The target was an N-acetyltransferase from Pseudomonas mendocina.

Target sequence: MLIRPATVHDTDAILELWLQASLKAHDFIDEAFWREQLEAMRNLYLPSAEVHVCELDHEVKGFYARVGERLAALFVSPEAQGCGYGGQLLEHAKARCTPLSLTVYQRNQTSVAFYRRRGFVVIARQLDEATGQPEYLMRYDGYPPPETQTPT

Starting minibinder sequence: MELTEEDRRLEAEVIREMEELRELASRGLRDEEDRRRFDRVRERIEEIFRRRGFRLVIHILNNLLRRFRPEDLRRNVSADAVFARIFRQQ

Here is the predicted structure of the unmutated complex.
Amino acid sequence: MLIRPATVHDTDAILELWLQASLKAHDFIDEAFWREQLEAMRNLYLPSAEVHVCELDHEVKGFYARVGERLAALFVSPEAQGCGYGGQLLEHAKARCTPLSLTVYQRNQTSVAFYRRRGFVVIARQLDEATGQPEYLMRYDGYPPPETQTPT
Amino acid sequence: MELTEEDRRLEAEVIREMEELRELASRGLRDEEDRRRFDRVRERIEEIFRRRGFRLVIHILNNLLRRFRPEDLRRNVSADAVFARIFRQQ
Repeated sequence: MLIRPATVHDTDAILELWLQASLKAHDFIDEAFWREQLEAMRNLYLPSAEVHVCELDHEVKGFYARVGERLAALFVSPEAQGCGYGGQLLEHAKARCTPLSLTVYQRNQTSVAFYRRRGFVVIARQLDEATGQPEYLMRYDGYPPPETQTPT
Repeated sequence: MELTEEDRRLEAEVIREMEELRELASRGLRDEEDRRRFDRVRERIEEIFRRRGFRLVIHILNNLLRRFRPEDLRRNVSADAVFARIFRQQ
């Protein structure tokens, strides 16, 4: 498994991964909500972010996107979840930028636990106006997590 | 898409403001008044995006992508004003 900077040749794989992972993780949100973002993702957001992919056997298995100190996206393909790729991508992002912040839906307790185990703490609560879902704002300041874990 | 009459008015305003930014840039920002005008127009667009719901922002951005080159949009719209609203964690 290799973590490397994304190139323009990765864009289709990143968008497909993002779309499929979002549809699976957020089945309570209409599919059109995700699909209508694809052109903005392709043409505005990915070109303006620092994007890294994790690759295995010439296949993109996950990616993260960072804008300033914000980890704007961290996604792993549904078929590759539970294999440690998310943790490796996150550690790569933490090594390149500290502090690092993100938002995550409160109902997504799996992701909340994932970030907590890796040193992120909740610093605010807010509402995602687009979906009506409560969110946490979480931040990593470079301190070790309360307990060392290597979950899969 | 359930656009209200106000949503359509705001979309039209953003399109007009983007056209003004393009016109100002094409003429050059030769004096301080042109530069201040350019900055005010850009800030107005960003404020509209900052204060509006995600679905309206996405609808407007997709409409802008049909009218303007992506590189012009990236130059004239703050990444922070827009990216924080679009990207989501898995």

All structures and binding effects described here came from computational prediction, not from experiments.

## Step 1: Gly53Phe and Asn62Gln

Binder Gly53, in a loop, grazed target Glu129, while Asn62 in helix 3 hydrogen-bonded to the backbone of target Glu36. The mutations were predicted to diminish binding sharply and were discarded. No reliable complex emerged. Phenylalanine may have strained the loop, or the longer glutamine may have overshot its partner.

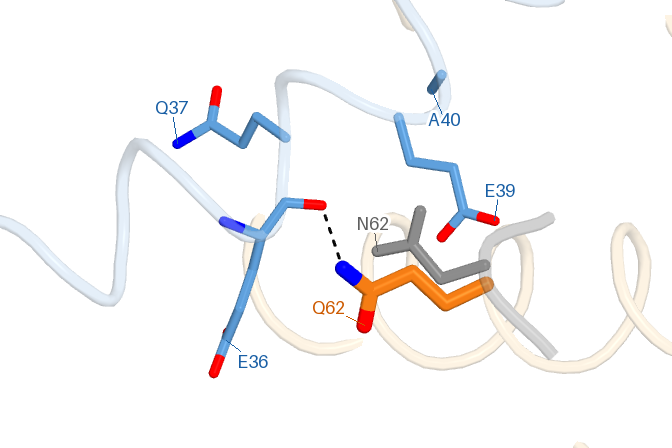
Asn62Gln near target Glu36 and Gln37, with the old side chain gray, the new one orange and target residues blue. Dashes in these pictures mark polar contacts in a single prediction; the text follows the consensus of the predictions, so the two can differ.

## Step 2: Arg55Met and Phe83Leu

Binder Arg55 lay against target Phe33 and formed a salt bridge with Glu36. Phe83, in the binder's tail, covered target Leu44 and Tyr45. Affinity was expected to be greatly reduced, so the parent sequence stayed. The binder's placement became uncertain, perhaps because both a charge and an aromatic ring were gone.

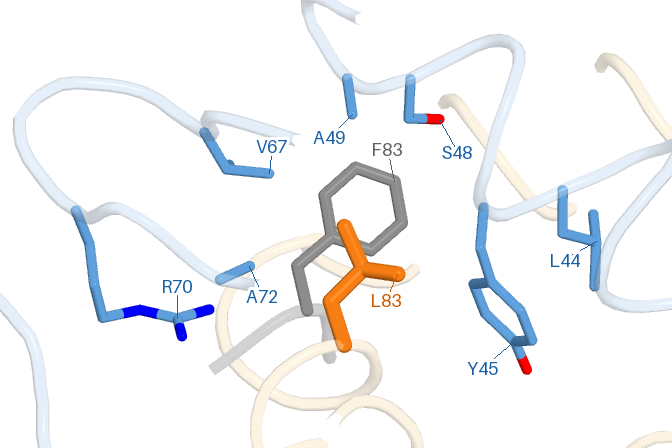
Phe83Leu beside target Leu44 and Tyr45.

## Step 3: Arg51Lys and Phe54Val

Binder Arg51 had no lasting target contact, whereas Phe54 in helix 3 touched target Phe33, Gln37 and Ala130. This pair was predicted to boost binding and became the parent sequence. Lys51 remained unengaged, and Val54 kept Phe33 and Ala130. Binder Leu65 gained target Ala40, and the Gln90 backbone bonded to target Ser111. The smaller valine possibly let the helix settle better, although neither mutation was tested alone.

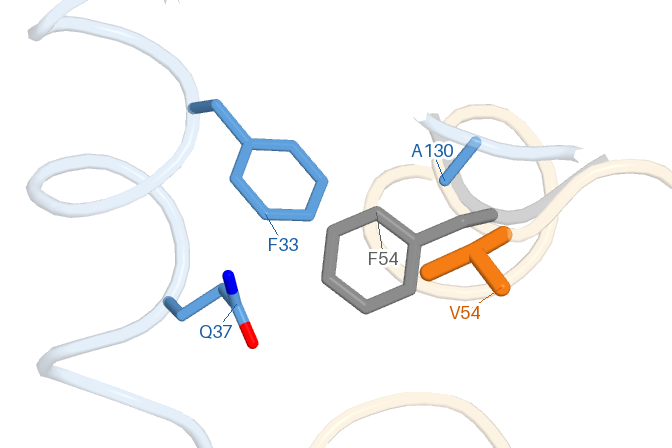
Phe54Val among target Phe33, Gln37 and Ala130.

## Step 4: Asn62Asp and Arg88Leu

Binder Asn62 bonded to the target's Glu36 backbone. In the tail, Arg88 hydrogen-bonded to target Tyr105 and formed salt bridges with Asp128 and Glu135. The mutations were expected to reduce affinity severely and were dropped. No dependable pose remained. Aspartate cannot donate asparagine's hydrogen bond, and leucine cannot pair with acids, so either could have been responsible.

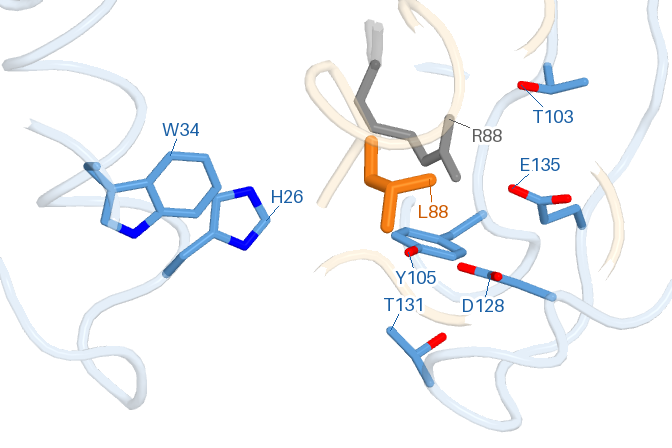
Arg88Leu near target Tyr105, Asp128 and Glu135.

## Step 5: Val82Glu and Gln89Val

Binder Val82 made no persistent contact, but Gln89 hydrogen-bonded to target Tyr115 and the backbone of Leu71, Ala72 and Leu74. Predicted binding was much diminished, and the pair was rejected. Glu82 found no partner, and Val89 kept only packing contacts. The short, branched valine may have fitted this pocket poorly, though the new charge could also have contributed.

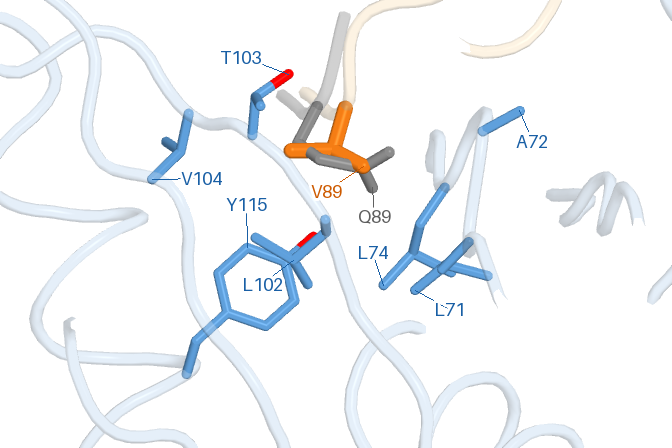
Gln89Val near target Leu71, Ala72, Leu74 and Tyr115.

## Step 6: Asp80Glu and Phe87Met

Binder Asp80 brushed target Val67, and Phe87 nestled against target Met41, Tyr45, Ala65, Ala72 and Ala73. Expected to enhance affinity, both mutations entered the parent sequence. Glu80 stayed peripheral, while Met87 retained Tyr45, Ala72 and Ala73. Binder Gly53 and Arg55 gained hydrogen bonds to target Glu129 and Ala130, respectively. Flexible methionine may have suited this hydrophobic pocket better than a rigid ring, but its contribution was not isolated.

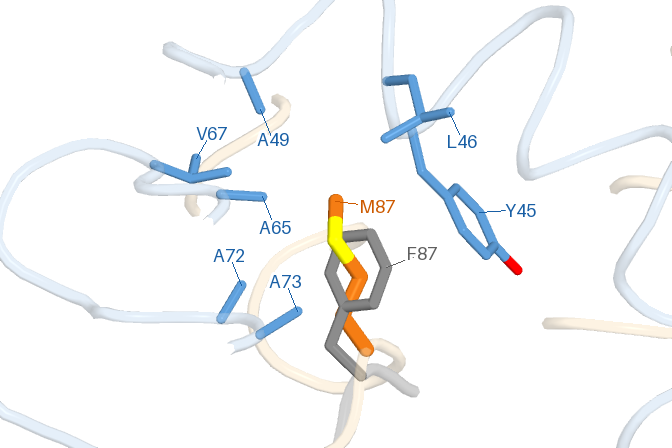
Phe87Met beside target Tyr45, Ala72 and Ala73.

## Step 7: Leu65Asp and Met87Ser

Binder Leu65, in helix 3, rested on target Glu39, Ala40 and Leu44, and Met87 occupied the pocket by target Tyr45. The pair was predicted to diminish binding drastically and was not kept. No convincing complex formed, probably because two hydrophobic anchors had turned polar, with one bringing negative charge near Glu39.

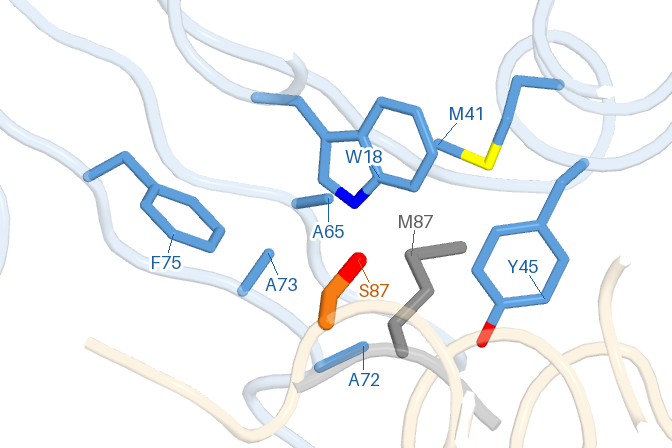
Met87Ser near target Met41, Tyr45 and Ala72.

## Step 8: Arg74Ala and Arg88Ile

From helix 4, binder Arg74 bonded to the target's Asn43 backbone and touched Leu44 and Pro47. Arg88 paired with target Asp128 and Glu135. A steep reduction in expected affinity left the parent sequence unchanged. The pose was unreliable, plausibly because neither replacement offered arginine's reach or polar tip.

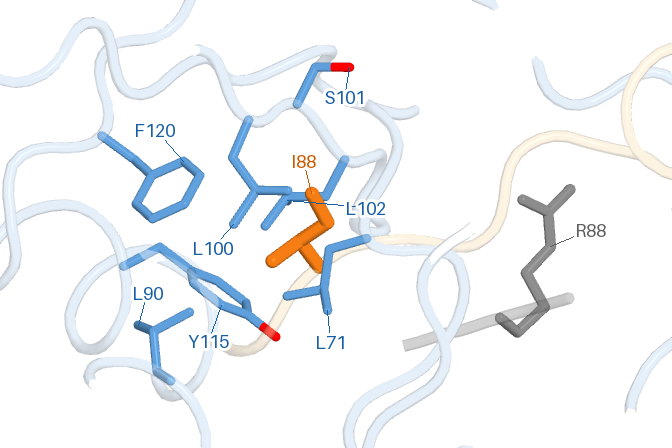
Arg88Ile laid onto the earlier pose, with target Leu71, Leu102 and Tyr115.

## Step 9: Val54Leu and Glu80Met

Binder Val54 touched target Ala130, and Glu80 skimmed target Val67, Gly68 and Glu69. These mutations were predicted to diminish binding strongly and were set aside. Leu54 met target Phe33 instead, and Met80 lay on Val67 and Arg70. Binder Gly53 and Arg55 lost their hydrogen bonds, suggesting that extra bulk at 54 may have displaced the start of helix 3.

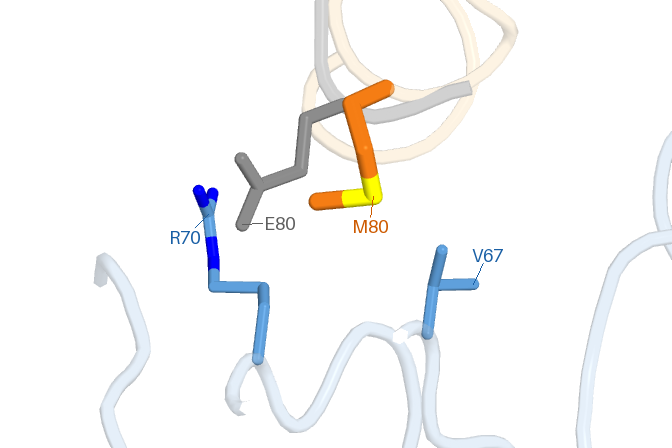
Glu80Met beside target Val67 and Arg70.

## Step 10: Arg52Tyr and Arg88Thr

Binder loop residue Arg52 only grazed target Glu129, while Arg88 lay against target Trp34 and Tyr105 and held both salt bridges. Expected affinity was heavily reduced, and neither mutation survived. Tyr52 had no stable contact, and Thr88 made only glancing ones. Losing the charge pairs was the likelier cause.

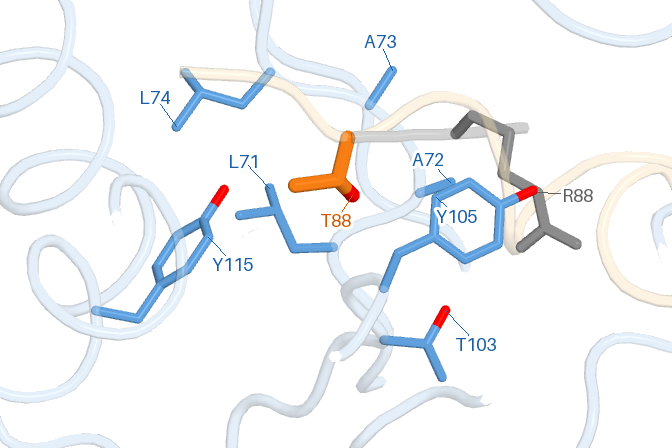
Arg88Thr near target Ala72, Thr103 and Tyr105.

## Step 11: Gly53Arg and Gln89Met

The binder's Gly53 backbone bonded to target Glu129, and Gln89 bonded to target His26, Leu71, Ala72, Leu74 and Tyr115. Binding was predicted to be essentially unchanged, so the parent sequence stood. Arg53 merely brushed target Ala130, while Met89 packed against Leu71, Ala73, Leu74 and Tyr115. Unlike valine, methionine has glutamine's reach, so packing may have offset the lost hydrogen bonds.

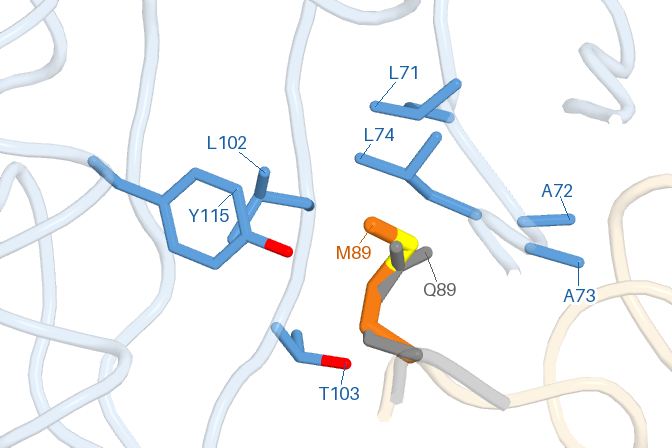
Gln89Met among target Leu71, Ala73, Leu74 and Tyr115.

## Step 12: Arg88His and Gln90Glu

Binder Arg88 paired with target Asp128 and Glu135. Terminal Gln90 lay on target Phe75 and hydrogen-bonded to Leu74, Val76, Asn108 and Ser111. The pair was expected to reduce affinity greatly and was abandoned. His88 kept Tyr105 and a hydrogen bond to Glu135 but no salt bridge, and Glu90 touched only target Ala25. Both changes probably loosened the tail.

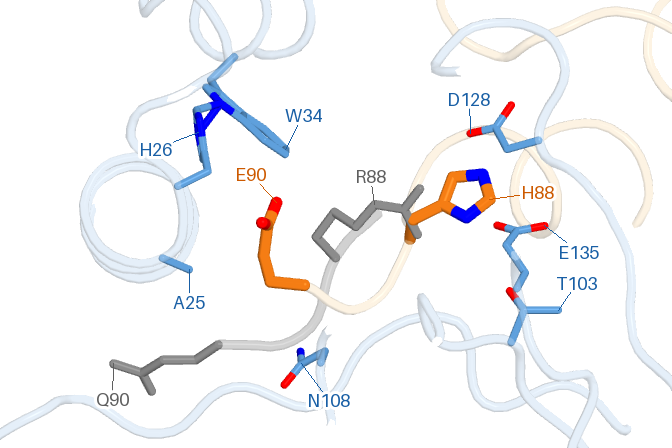
Arg88His and Gln90Glu near target Ala25, Asp128 and Glu135.

## Step 13: Glu80Phe and Ala84Arg

Binder Glu80 sat lightly beside target Val67, and Ala84 fitted against target Val67 and Arg70. With binding predicted to diminish substantially, the parent sequence was retained. Phe80 reached target Arg70 and Arg84 formed a salt bridge with Glu135, but the binder shifted, losing its hydrogen bonds to Glu129 and Ala130. The larger side chains may have forced that move.

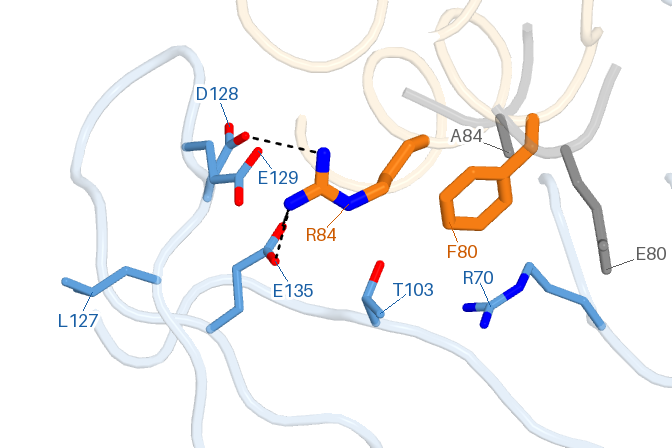
Glu80Phe and Ala84Arg near target Arg70 and Glu135.

## Step 14: Arg55Leu and Phe83Lys

Binder Arg55 touched target Phe33 and bonded to the Ala130 backbone, while Phe83 spanned target Leu44, Tyr45 and Ser48. These mutations were expected to reduce affinity sharply and went no further. The binder had no trustworthy placement. Leucine could not supply arginine's hydrogen bond, and lysine likely suited the largely nonpolar patch poorly.

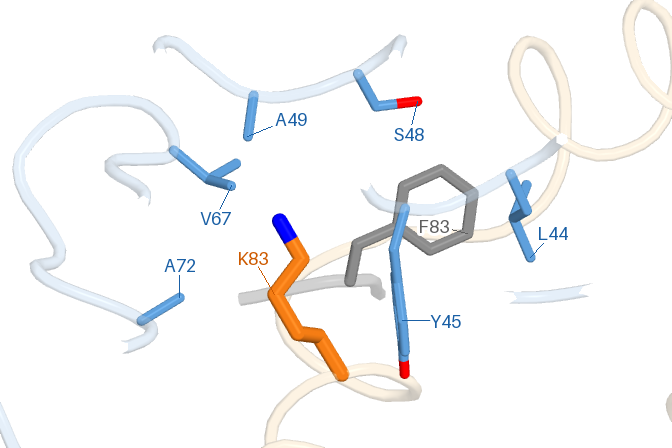
Phe83Lys beside target Leu44, Tyr45 and Ser48.

## Step 15: Leu73Ile and Arg88Lys

Binder Leu73, in helix 4, touched target Leu44, and Arg88 engaged target Trp34, Tyr105, Asp128 and Glu135. The mutations were predicted to boost binding and were carried forward. Ile73 kept Leu44. Lys88 preserved both salt bridges and added target Phe33, despite losing hydrogen bonds to Ala72 and Tyr105. Among the replacements at 88, only lysine stayed long and positive, which probably explained its acceptance, though Ile73 may have contributed to the gain.

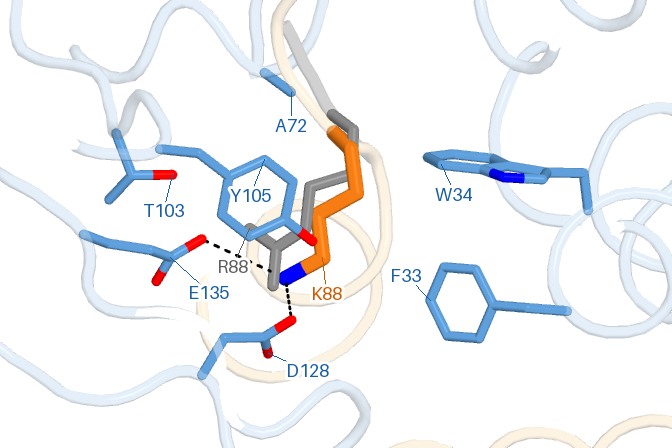
Arg88Lys among target Phe33, Trp34, Tyr105, Asp128 and Glu135.

## Step 16: Ile58Gly and Ala84Thr

Binder Ile58, in helix 3, leaned on target Phe33 and Gln37, and Ala84 on target Val67 and Arg70. Expected affinity was reduced, so the pair was dropped. Gly58 scarcely reached Gln37, and Thr84 contacted target Ala72 instead. Glycine removed packing and may also have destabilized the helix.

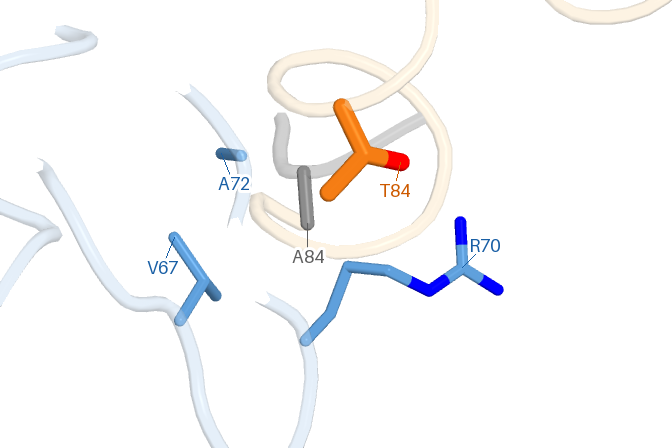
Ala84Thr near target Val67, Arg70 and Ala72.

## Step 17: Ala79Met and Phe83Val

Binder Ala79 made slight contact with target Ser48 and Val67, and Phe83 covered target Leu44, Tyr45 and Ser48. The mutations were predicted to diminish binding and were not adopted. Val83 touched target Tyr45 and Val67, while Met79 took over Leu44 and Ser48, perhaps only partly replacing the ring.

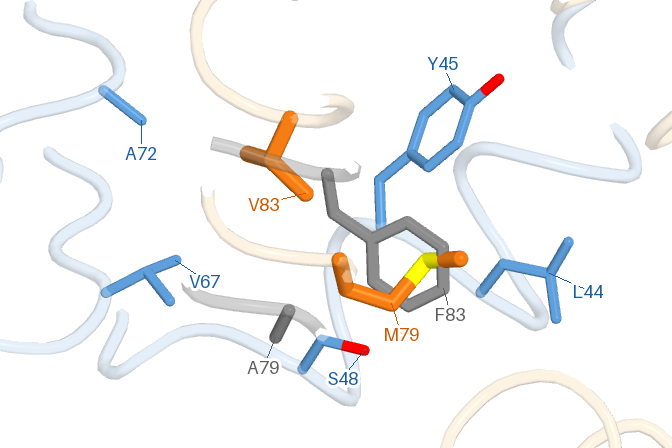
Ala79Met and Phe83Val beside target Leu44, Tyr45 and Ser48.

## Step 18: Arg55Met and Phe83Val

Binder Arg55 touched target Phe33 and bonded to the Ala130 backbone, and Phe83 again covered target Leu44, Tyr45 and Ser48. Affinity was expected to be greatly reduced, and the parent sequence stayed. Met55 packed on Phe33 and Ala130 without the hydrogen bond, and Val83 again missed Leu44. The larger loss than in step 17 could have reflected the missing arginine, the absence of Met79, or both.

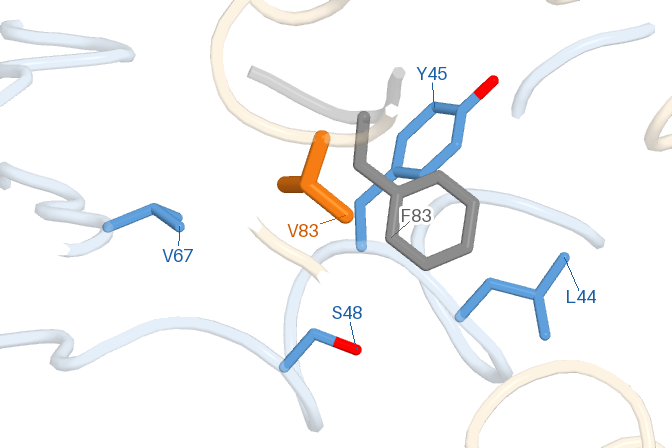
Phe83Val near target Leu44, Tyr45 and Val67.

## The resulting design

The best design came from step 15 and carried Arg51Lys, Phe54Val, Leu73Ile, Asp80Glu, Phe87Met and Arg88Lys. It had a confidently modelled interface and was predicted to bind far better than the starting design.

Final sequence: MELTEEDRRLEAEVIREMEELRELASRGLRDEEDRRRFDRVRERIEEIFRKRGVRLVIHILNNLLRRFRPEDIRRNVSAEAVFARIMKQQ

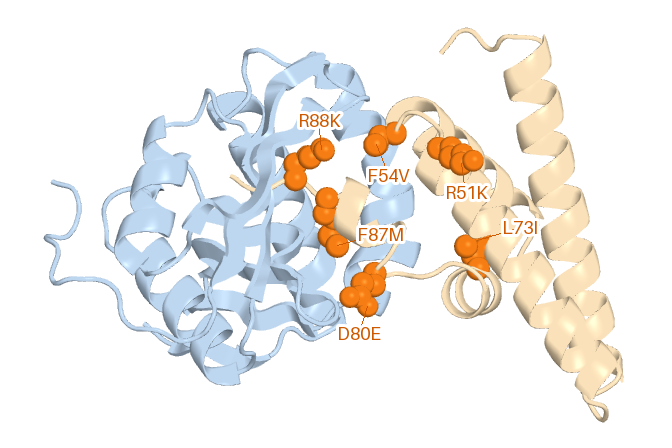
The final complex, with the target pale blue, the binder pale orange and mutated side chains as orange spheres.

Since mutations came in pairs, individual preferences remained inferences. In the binder's tail, the predictions favored a long positive side chain at 88 for target Asp128 and Glu135, phenylalanine at 83 over target Leu44 and Tyr45, and a hydrophobic residue such as methionine at 87. They also favored an acid at 80, alanine at 84, a long unbranched side chain at 89 and glutamine at 90.

Along the binder's helices, they favored compact valine at 54 and hydrophobic residues at 58, 61, 65 and 73 against target Phe33 and Leu44. Arg55, Asn62 and Arg74 supplied hydrogen bonds to the target backbone. The predictions argued against removing those donors, losing the charge at 88, shrinking Phe83, making hydrophobic anchors polar, or adding bulk at 80 and 84.